Student: The target is the regulatory protein LuxR from Enterobacteriaceae, and the site mixes greasy helical surface with polar and charged groups. How does a 63-residue minibinder cover the one without stranding the other?

Target sequence: MSCHFQCELYPQATIKMMGCTESKYCLWPDKNMYLKCGTQLLLMNTRYKLLHNGLIFVDFSRYNIRLFTNNKWIEYLAKTGLRLVLIADRLTQPLALYWKKRSKHIASVIYASDTENEIEKKIQLHFLGQRDRRVYLPTLSENEVRVFELLVEEKSVRQIADELSFPEKKVYATKLSLQNKMGGRGKLNIILS

Starting binder: NNKEFHKIALKSLKQVAEENKDKKPTKEELYSFLYFILFVLKDSEDFKEFVKEIKKLIDEILK

Modelled complex:
């Protein structure tokens, strides 16, 4: 039997095929080997050896942001039955919070500014079957996410307005609000570049 | 034991860098390794010396 998800979306299947049946966590996307190493070392240094079900750490960095513009990645990862912990950076935090509020599969979001105690607490809540209910401000609105997805697809303001049935003025206002939330003035170029 | 963990962390970083020597990491990718390690270890007895050693290794990897 072959692994039809190629380690990207079914770490358990890949682990079984590679002889790693007892993994307590997976990183997805599995592209930043340094982050993977860091998450493995974090788990070695905590009491989370009791995470019998495992979990998926999601590399929710700006470099992967194009994967997160719609809900397809959540649906795909949810097939594993594992809960998701998003590792966001400062620029991706508003989008990560948007998804956290809309999916029960996402147990928590970890940020670069979190202390080790905060990270441990978030992981412990997963072990207890609970979700982190802390809300970080700001978060994206539904319209901001819809506009962001089309910006990632490199559509013009006019094309976005046509597709969403918005006046162009509303698209500009939504884009400005998005820029203010995801890194301030002009910083969408950092995320989209 | 923090000293043993420091040794494991340094060895793990060296191993990952060696296994990926064909492709130089971005600074952001490499510093993502530190994100979890430094926050876990900030109060350890040898933290300053560990940070010094890890920065030296990071500079070598980025060279």
């Amino acid at each position: 039997m072959s692994c039809h998800f190629q380690c990207e979306l079914y770490p358990q299947a890949t682990i079984k095929m590679m002889g790693c049946t007892e993994s307590k966590y997976c990183l997805w996307p599995d592209k930043n080997m340094y982050l993977k190493c860091g998450t493995q070392l974090l788990l070695m240094n905590t009491r989370y050896k009791l995470l019998h079900n495992g979990l998926i750490f999601v590399d929710f960095s700006r470099y992967n942001i194009r994967l997160f513009t719609n809900n397809k990645w959540i649906e795909y990862l949810a097939k594993t039955g594992l809960r998701l912990v998003l590792i966001a950076d400062r620029l991706t935090q508003p989008l990560a919070l948007y998804w956290k509020k809309r999916s029960k599969h996402i147990a928590s979001v970890i940020y670069a500014s979190d202390t080790e105690n905060e990270i441990e607490k978030k992981i412990q809540l997963h072990f207890l079957g609970q979700r982190d209910r802390r809300v970080y401000l700001p978060t994206l609105s539904e319209n901001e996410v819809r506009v962001f997805e089309l910006l990632v697809e490199e559509k013009s303001v006019r094309q976005i307005a046509d597709e969403l049935s918005f006046p162009e003025k509303k698209v500009y206002a939504t884009k400005l609000s998005l820029q203010n939330k995801m890194g301030g003035r002009g910083k969408l170029n950092i995320i989209l570049s | 034991n923090n000293k043993e963990f420091h040794k494991i962390a340094l060895k793990s970083l060296k191993q990952v860098a060696e296994e990926n020597k064909d492709k130089k990491p971005t600074k952001e990718e490499l510093y993502s390794f530190l994100y979890f390690i430094l926050f876990v270890l900030k109060d350890s007895e040898d933290f300053k010396e560990f940070v010094k050693e890890i920065k030296k290794l990071i500079d070598e990897i980025l060279k």

Tutor: That depends on which side chain sits where. All structures and binding outcomes here are computed, not measured.

Student: Binder V16 touches target M33, Y34 and C37. On the binder's second helix, Y35 hydrogen-bonds to the backbone of target Y111 and A112, and V40 meets target N45. Is the complex more or less stable with V16L/Y35A/V40A?

Tutor: Less stable, by prediction. No reliable pose emerges, so contacts cannot explain why.

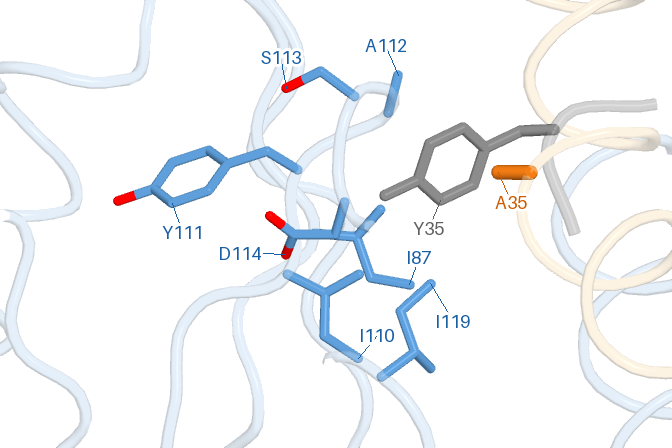
Y35A near target I110, Y111 and A112, with the old side chain gray, the new one orange and target residues blue. Each close-up shows one of several predicted models, with close polar atoms joined by dashes; a bond that most other predictions lack is treated as absent in the text.

Student: Binder N20 grazes target M33, while binder F33 lies against target Y34, C37 and L41. Can N20Y/F33M out-bind the baseline?

Tutor: No, it is predicted to fall far short. Its placement is uncertain, but methionine may cover that patch less well than a flat ring.

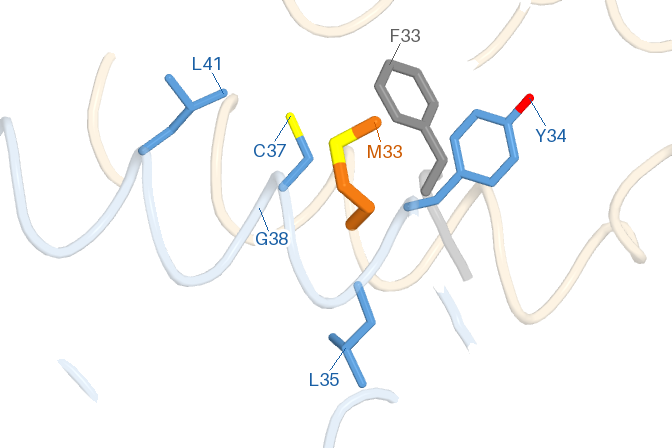
F33M near target Y34, C37 and L41.

Student: Binder E29 rests on target N32. True or false: V16I/E29M/F33W, which also changes both residues contacting target C37, favors binding.

Tutor: False; it is predicted to disfavor binding. With no dependable pose, I can only suggest that tryptophan is too bulky there.

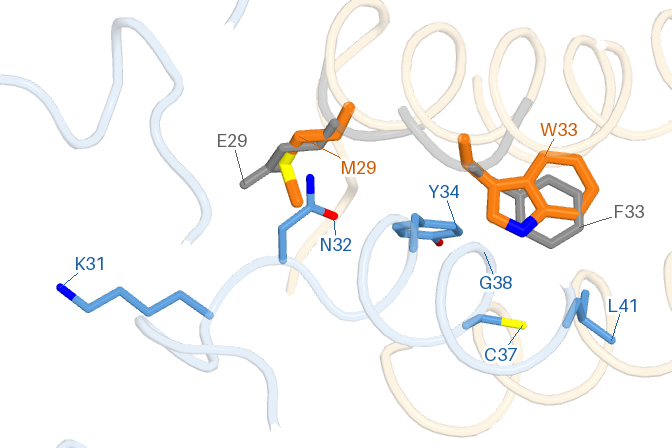
F33W and E29M, overlaid on the earlier pose, near target N32, Y34 and L41.

Student: Binder S12 brushes target C37 and L41, and binder F39 touches target A112. What does S12T/F39L do to stability?

Tutor: The modelled complex is less stable. The pose is again too uncertain to show why.

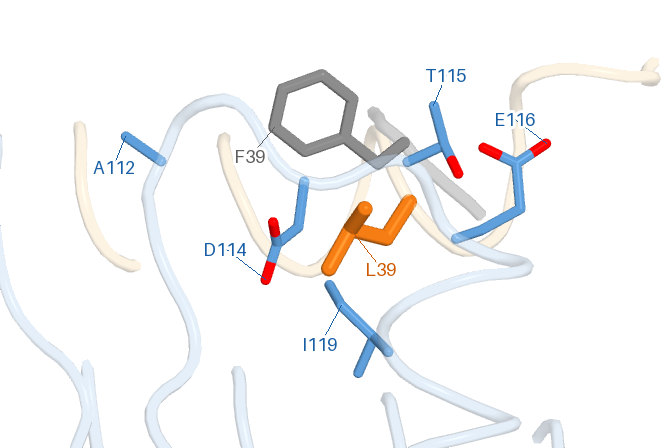
F39L, overlaid on the earlier pose, near target A112 and I119.

Student: Binder F36 sits among target L35, G38, T39, L42 and I87. Can E29S/F33I/F36V, shrinking it along with the contacts to target N32 and Y34, beat the baseline?

Tutor: No, predicted binding is far weaker, with no trustworthy pose. Replacing both rings with short, branched side chains may leave the central interface underfilled.

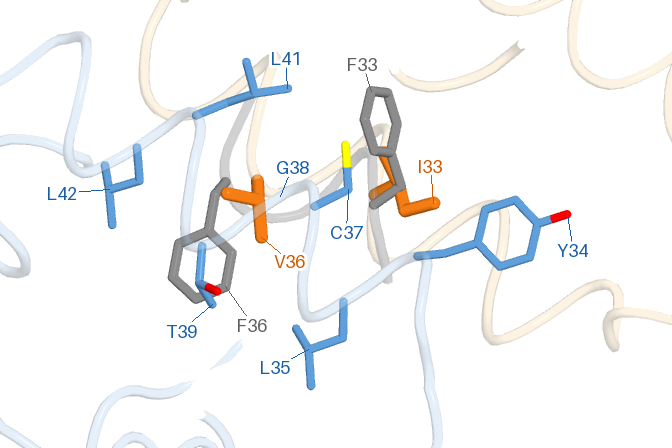
F36V and F33I, overlaid on the earlier pose, near target Y34, G38 and L42.

Student: True or false: V16L/F36M/K63Q favors binding. It revisits binder V16, by target Y34, and F36, by target I87; binder K63 has no steady contact.

Tutor: True, in the prediction, and this becomes the baseline. The pose shifts: binder L16 touches target M33 and Y34, M36 keeps target L35, G38, T39 and I87, and binder I37 gains target G38. Flexible methionine may help the helix settle, though its effect is not isolated.

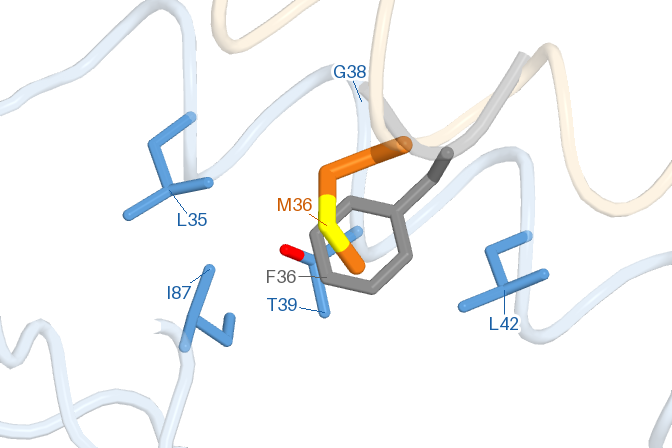
F36M near target L35, T39 and I87, with the old binder overlaid on the new pose.

Student: Binder V40 now touches target L42 and N45, while binder N2 and K52 make no lasting contact. Does N2D/V40A/K52R make the complex more or less stable?

Tutor: Less stable, as modelled. Binder A40 keeps target L42 and forms a backbone hydrogen bond to N45, but binder I37 loses target G38. These small changes offer no clear explanation.

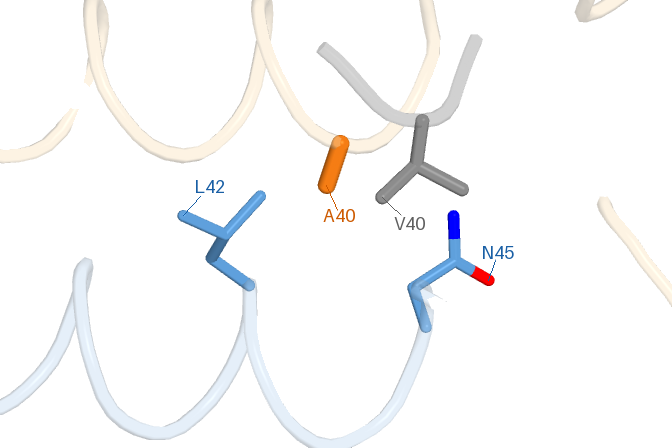
V40A near target L42 and N45.

Student: Binder A17 grazes target Y34, M36 reaches target I87, and F47, on the third helix, rests on target H126 and F127. Can A17Y/M36W/F47D out-bind the baseline?

Tutor: No, it is expected to fall short. Binder W36 adds target L42 and I110 and hydrogen-bonds to T39, but Y17 still only grazes and D47 loses steady contact. Giving up aromatic packing at 47 may outweigh those gains.

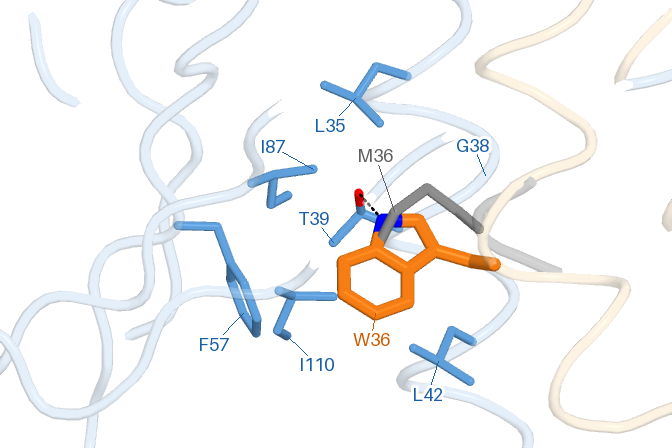
M36W near target T39, L42, I87 and I110.

Student: Binder Y35 lies on target Y111 and A112, hydrogen-bonding to the Y111 backbone, and binder N2 remains clear of the target. True or false: N2D/Y35A favors binding.

Tutor: True, by prediction, so both carry forward. Binder A35 touches target A112 and S113, L34 gains target I119, and F39 gains target L42, although binder E28 loses its bonds to target R62 and Y63. Since D2 makes no steady contact, I infer that removing the ring lets the helix seat better.

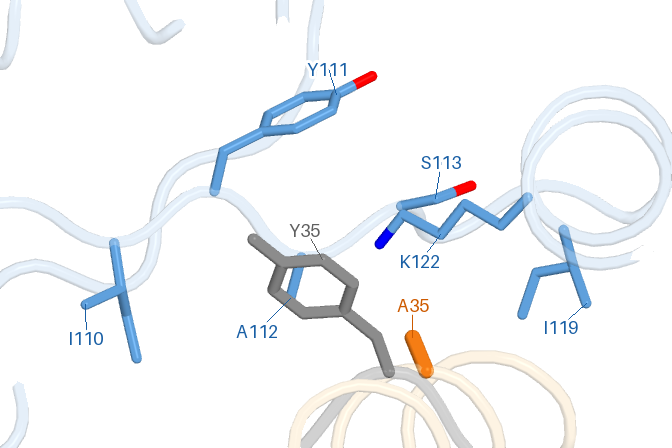
Y35A near target Y111, A112 and S113.

Student: Binder Y31 packs against target E116 and I119, and binder L38 also meets I119. More or less stable with Y31K/L38R?

Tutor: Much less stable, the prediction says. Binder K31 touches only target T115. Binder R38 forms a salt bridge with target D114 and a hydrogen bond to the Y111 backbone, but sits near the like charge of target K122. Repulsion and lost cover over I119 plausibly cost more than those bonds repay.

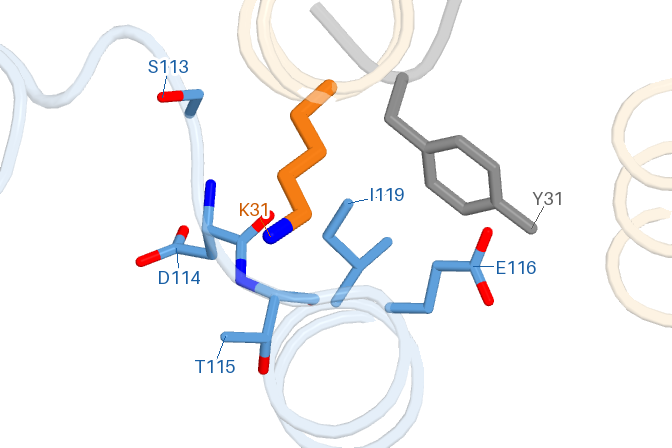
Y31K near target T115, E116 and I119.

Student: Binder L38 contacts target I119, F39 contacts target L42 and Y48, and V40 contacts target L42 and N45. Can L38A/F39L/V40A outdo the baseline?

Tutor: Yes, it is predicted to, and it becomes the baseline. The pose shifts, with binder A38 barely reaching the target, A40 keeping target L42, and L39 adding target F127. Binder E28 regains its salt bridge with target R62, E29 gains target Y63, and F47 gains target E120, while Y31 leaves target E116 and I119. Trimming this stretch may let the helices fit better. F39L and V40A both appeared in losing variants, so context seems to matter.

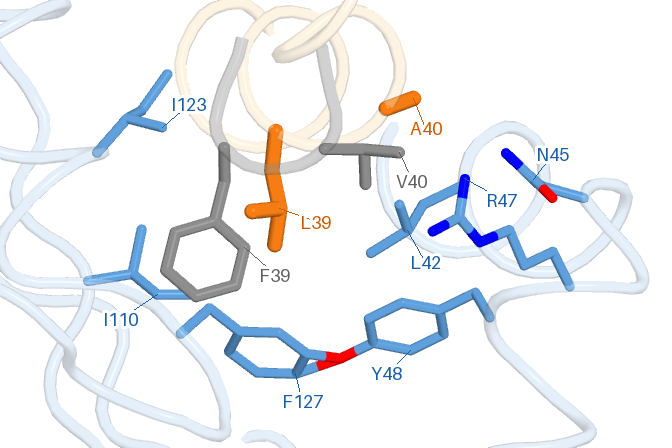
F39L and V40A near target L42, Y48 and F127.

Student: Binder L13 packs against target Y34, A17 skims it, and V51 touches target E116. True or false: L13F/A17E/V51F favors binding.

Tutor: False; computed binding weakens. Binder F13 keeps target Y34, E17 hydrogen-bonds to it, and F51 reaches target I119, E120 and I123. But the pose shifts, separating binder L39 from target L42 and binder F47 from target E120. The added bulk may lever those contacts apart.

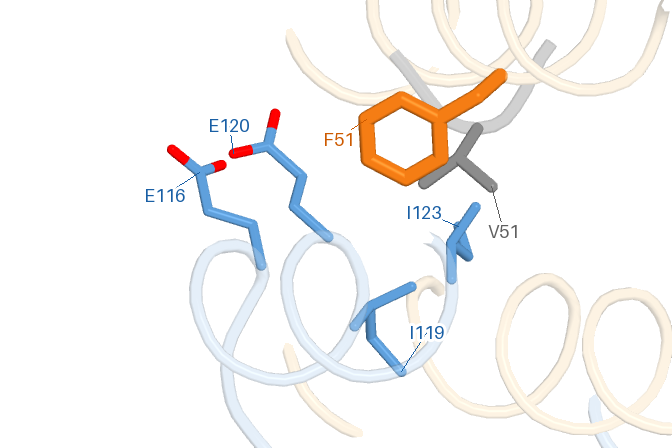
V51F near target E116, I119, E120 and I123.

Student: Binder L16 covers target M33, Y34 and C37; L39 meets target L42, Y48 and F127; and F47 meets target E120 and I123. How stable is the complex with L16A/L39F/F47Y?

Tutor: Far less stable, as predicted. Binder F39 keeps its partners and adds a backbone hydrogen bond to target Y48, but A16 retains only target Y34, and Y47 only target I123. Thinner packing on both flanks is a plausible cause.

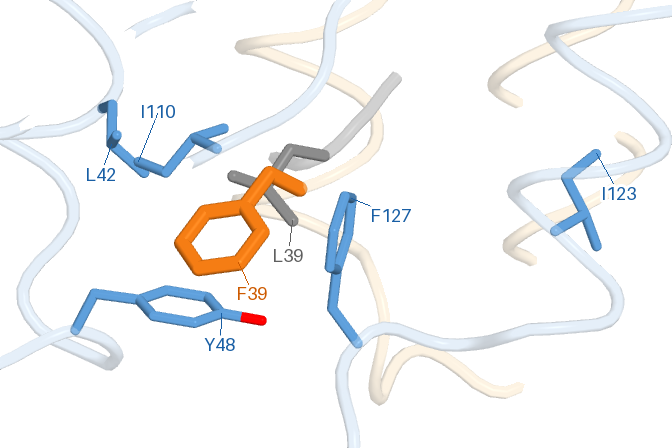
L39F near target L42, Y48 and F127.

Student: Binder A9 grazes target L41, A35 touches target A112, and K52 lies against target E116. Can A9G/A35M/K52Y out-bind the baseline?

Tutor: No, the prediction has it falling short. Binder M35 extends to target S113, I119 and K122, and Y52 moves to target I123, while binder E29 loses target Y63 and K55 loses target D114. Bulk at 35 may again hinder seating, though glycine could also loosen the first helix.

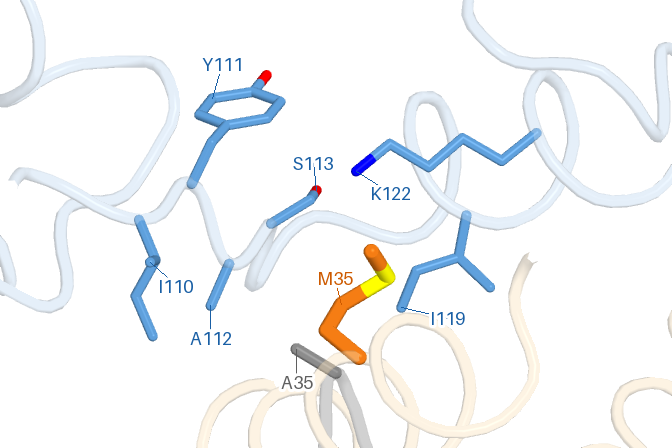
A35M near target A112, S113, I119 and K122.

Student: True or false: L39N/F47R favors binding, given that binder L39 sits by target L42, Y48 and F127, and F47 by target E120 and I123.

Tutor: False; binding is expected to suffer. Binder N39 keeps only target F127, and R47 moves to target H126. Polar side chains probably cover these greasy surfaces poorly.

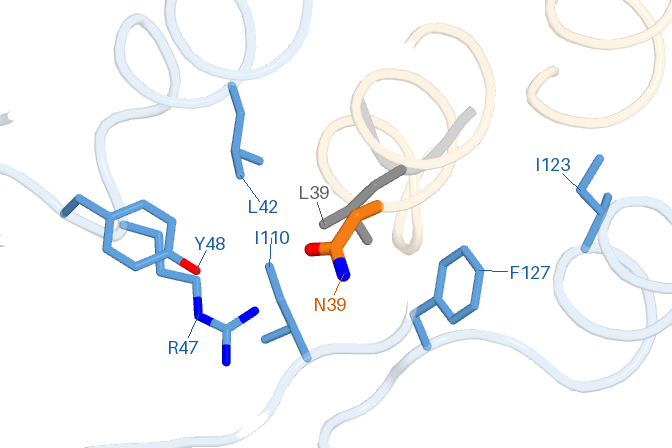
L39N near target L42, Y48 and F127.

Student: Binder I8 skims target L41, and S32 hydrogen-bonds to target N32 beside L35. Does I8V/S32M raise or lower stability?

Tutor: It lowers predicted stability. Binder V8 still skims the target, while M32 keeps target L35 and adds S61 and I87 but loses the hydrogen bond. That polar anchor may be worth more than extra packing.

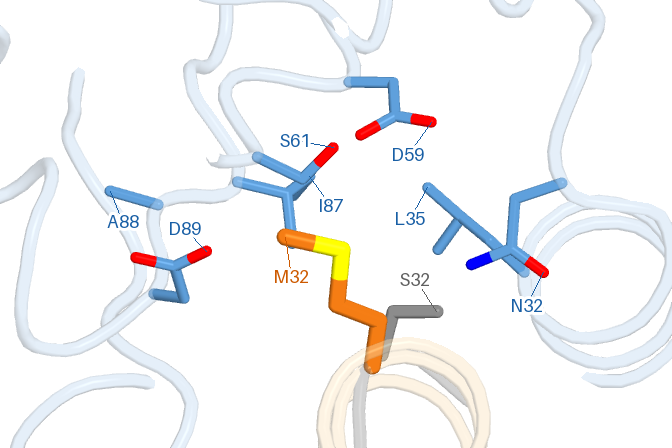
S32M near target N32, L35, S61 and I87.

Student: Binder F5 and I37 both rest on target L41. Can F5K/I37T bind better than the baseline?

Tutor: No, it trails in the prediction. Binder K5 trades target L41 for a hydrogen bond to N45, while T37 stays on L41. That leucine probably prefers nonpolar neighbors.

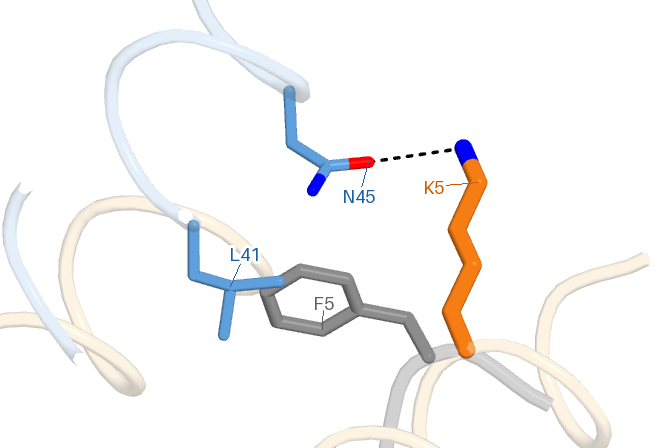
F5K near target L41 and N45.

Student: Which design comes out best overall?

Tutor: The one carrying N2D/V16L/Y35A/F36M/L38A/F39L/V40A/K63Q. It is predicted to bind far better than the start, with a confidently modelled interface.

Final binder: NDKEFHKIALKSLKQLAEENKDKKPTKEELYSFLAMIALALKDSEDFKEFVKEIKKLIDEILQ

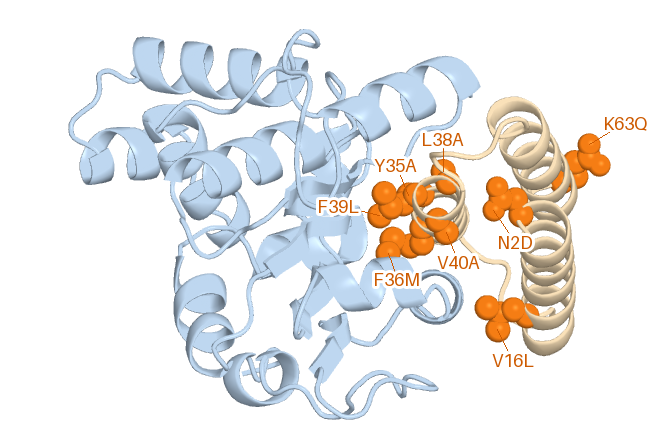
The whole final complex, with the target pale blue, the binder pale orange and side chains that differ from the start as orange spheres.

Student: So what does this target want from a binder?

Tutor: Substitutions came in groups, so each position's role is inferred. The predictions favor a nonpolar face: binder L13, L16 and F33 around target Y34, F5 and I37 on target L41, flexible M36 reaching target I87, L39 among target L42, Y48 and F127, and aromatic F47 on target I123. They favor alanine at binder 35, 38 and 40, in combination with those residues. At the polar rim, they favor binder S32 hydrogen-bonding to target N32, E28 pairing with target R62, and third-helix lysines beside target D114, E116 and E120.

They argue against replacing binder F33, shrinking L16, adding bulk at 32, 35 or 51, placing a positive charge at 38 near target K122, and putting polar or charged groups at 5, 37, 39 or 47. A new contact seems to help only when the rest of the interface stays seated.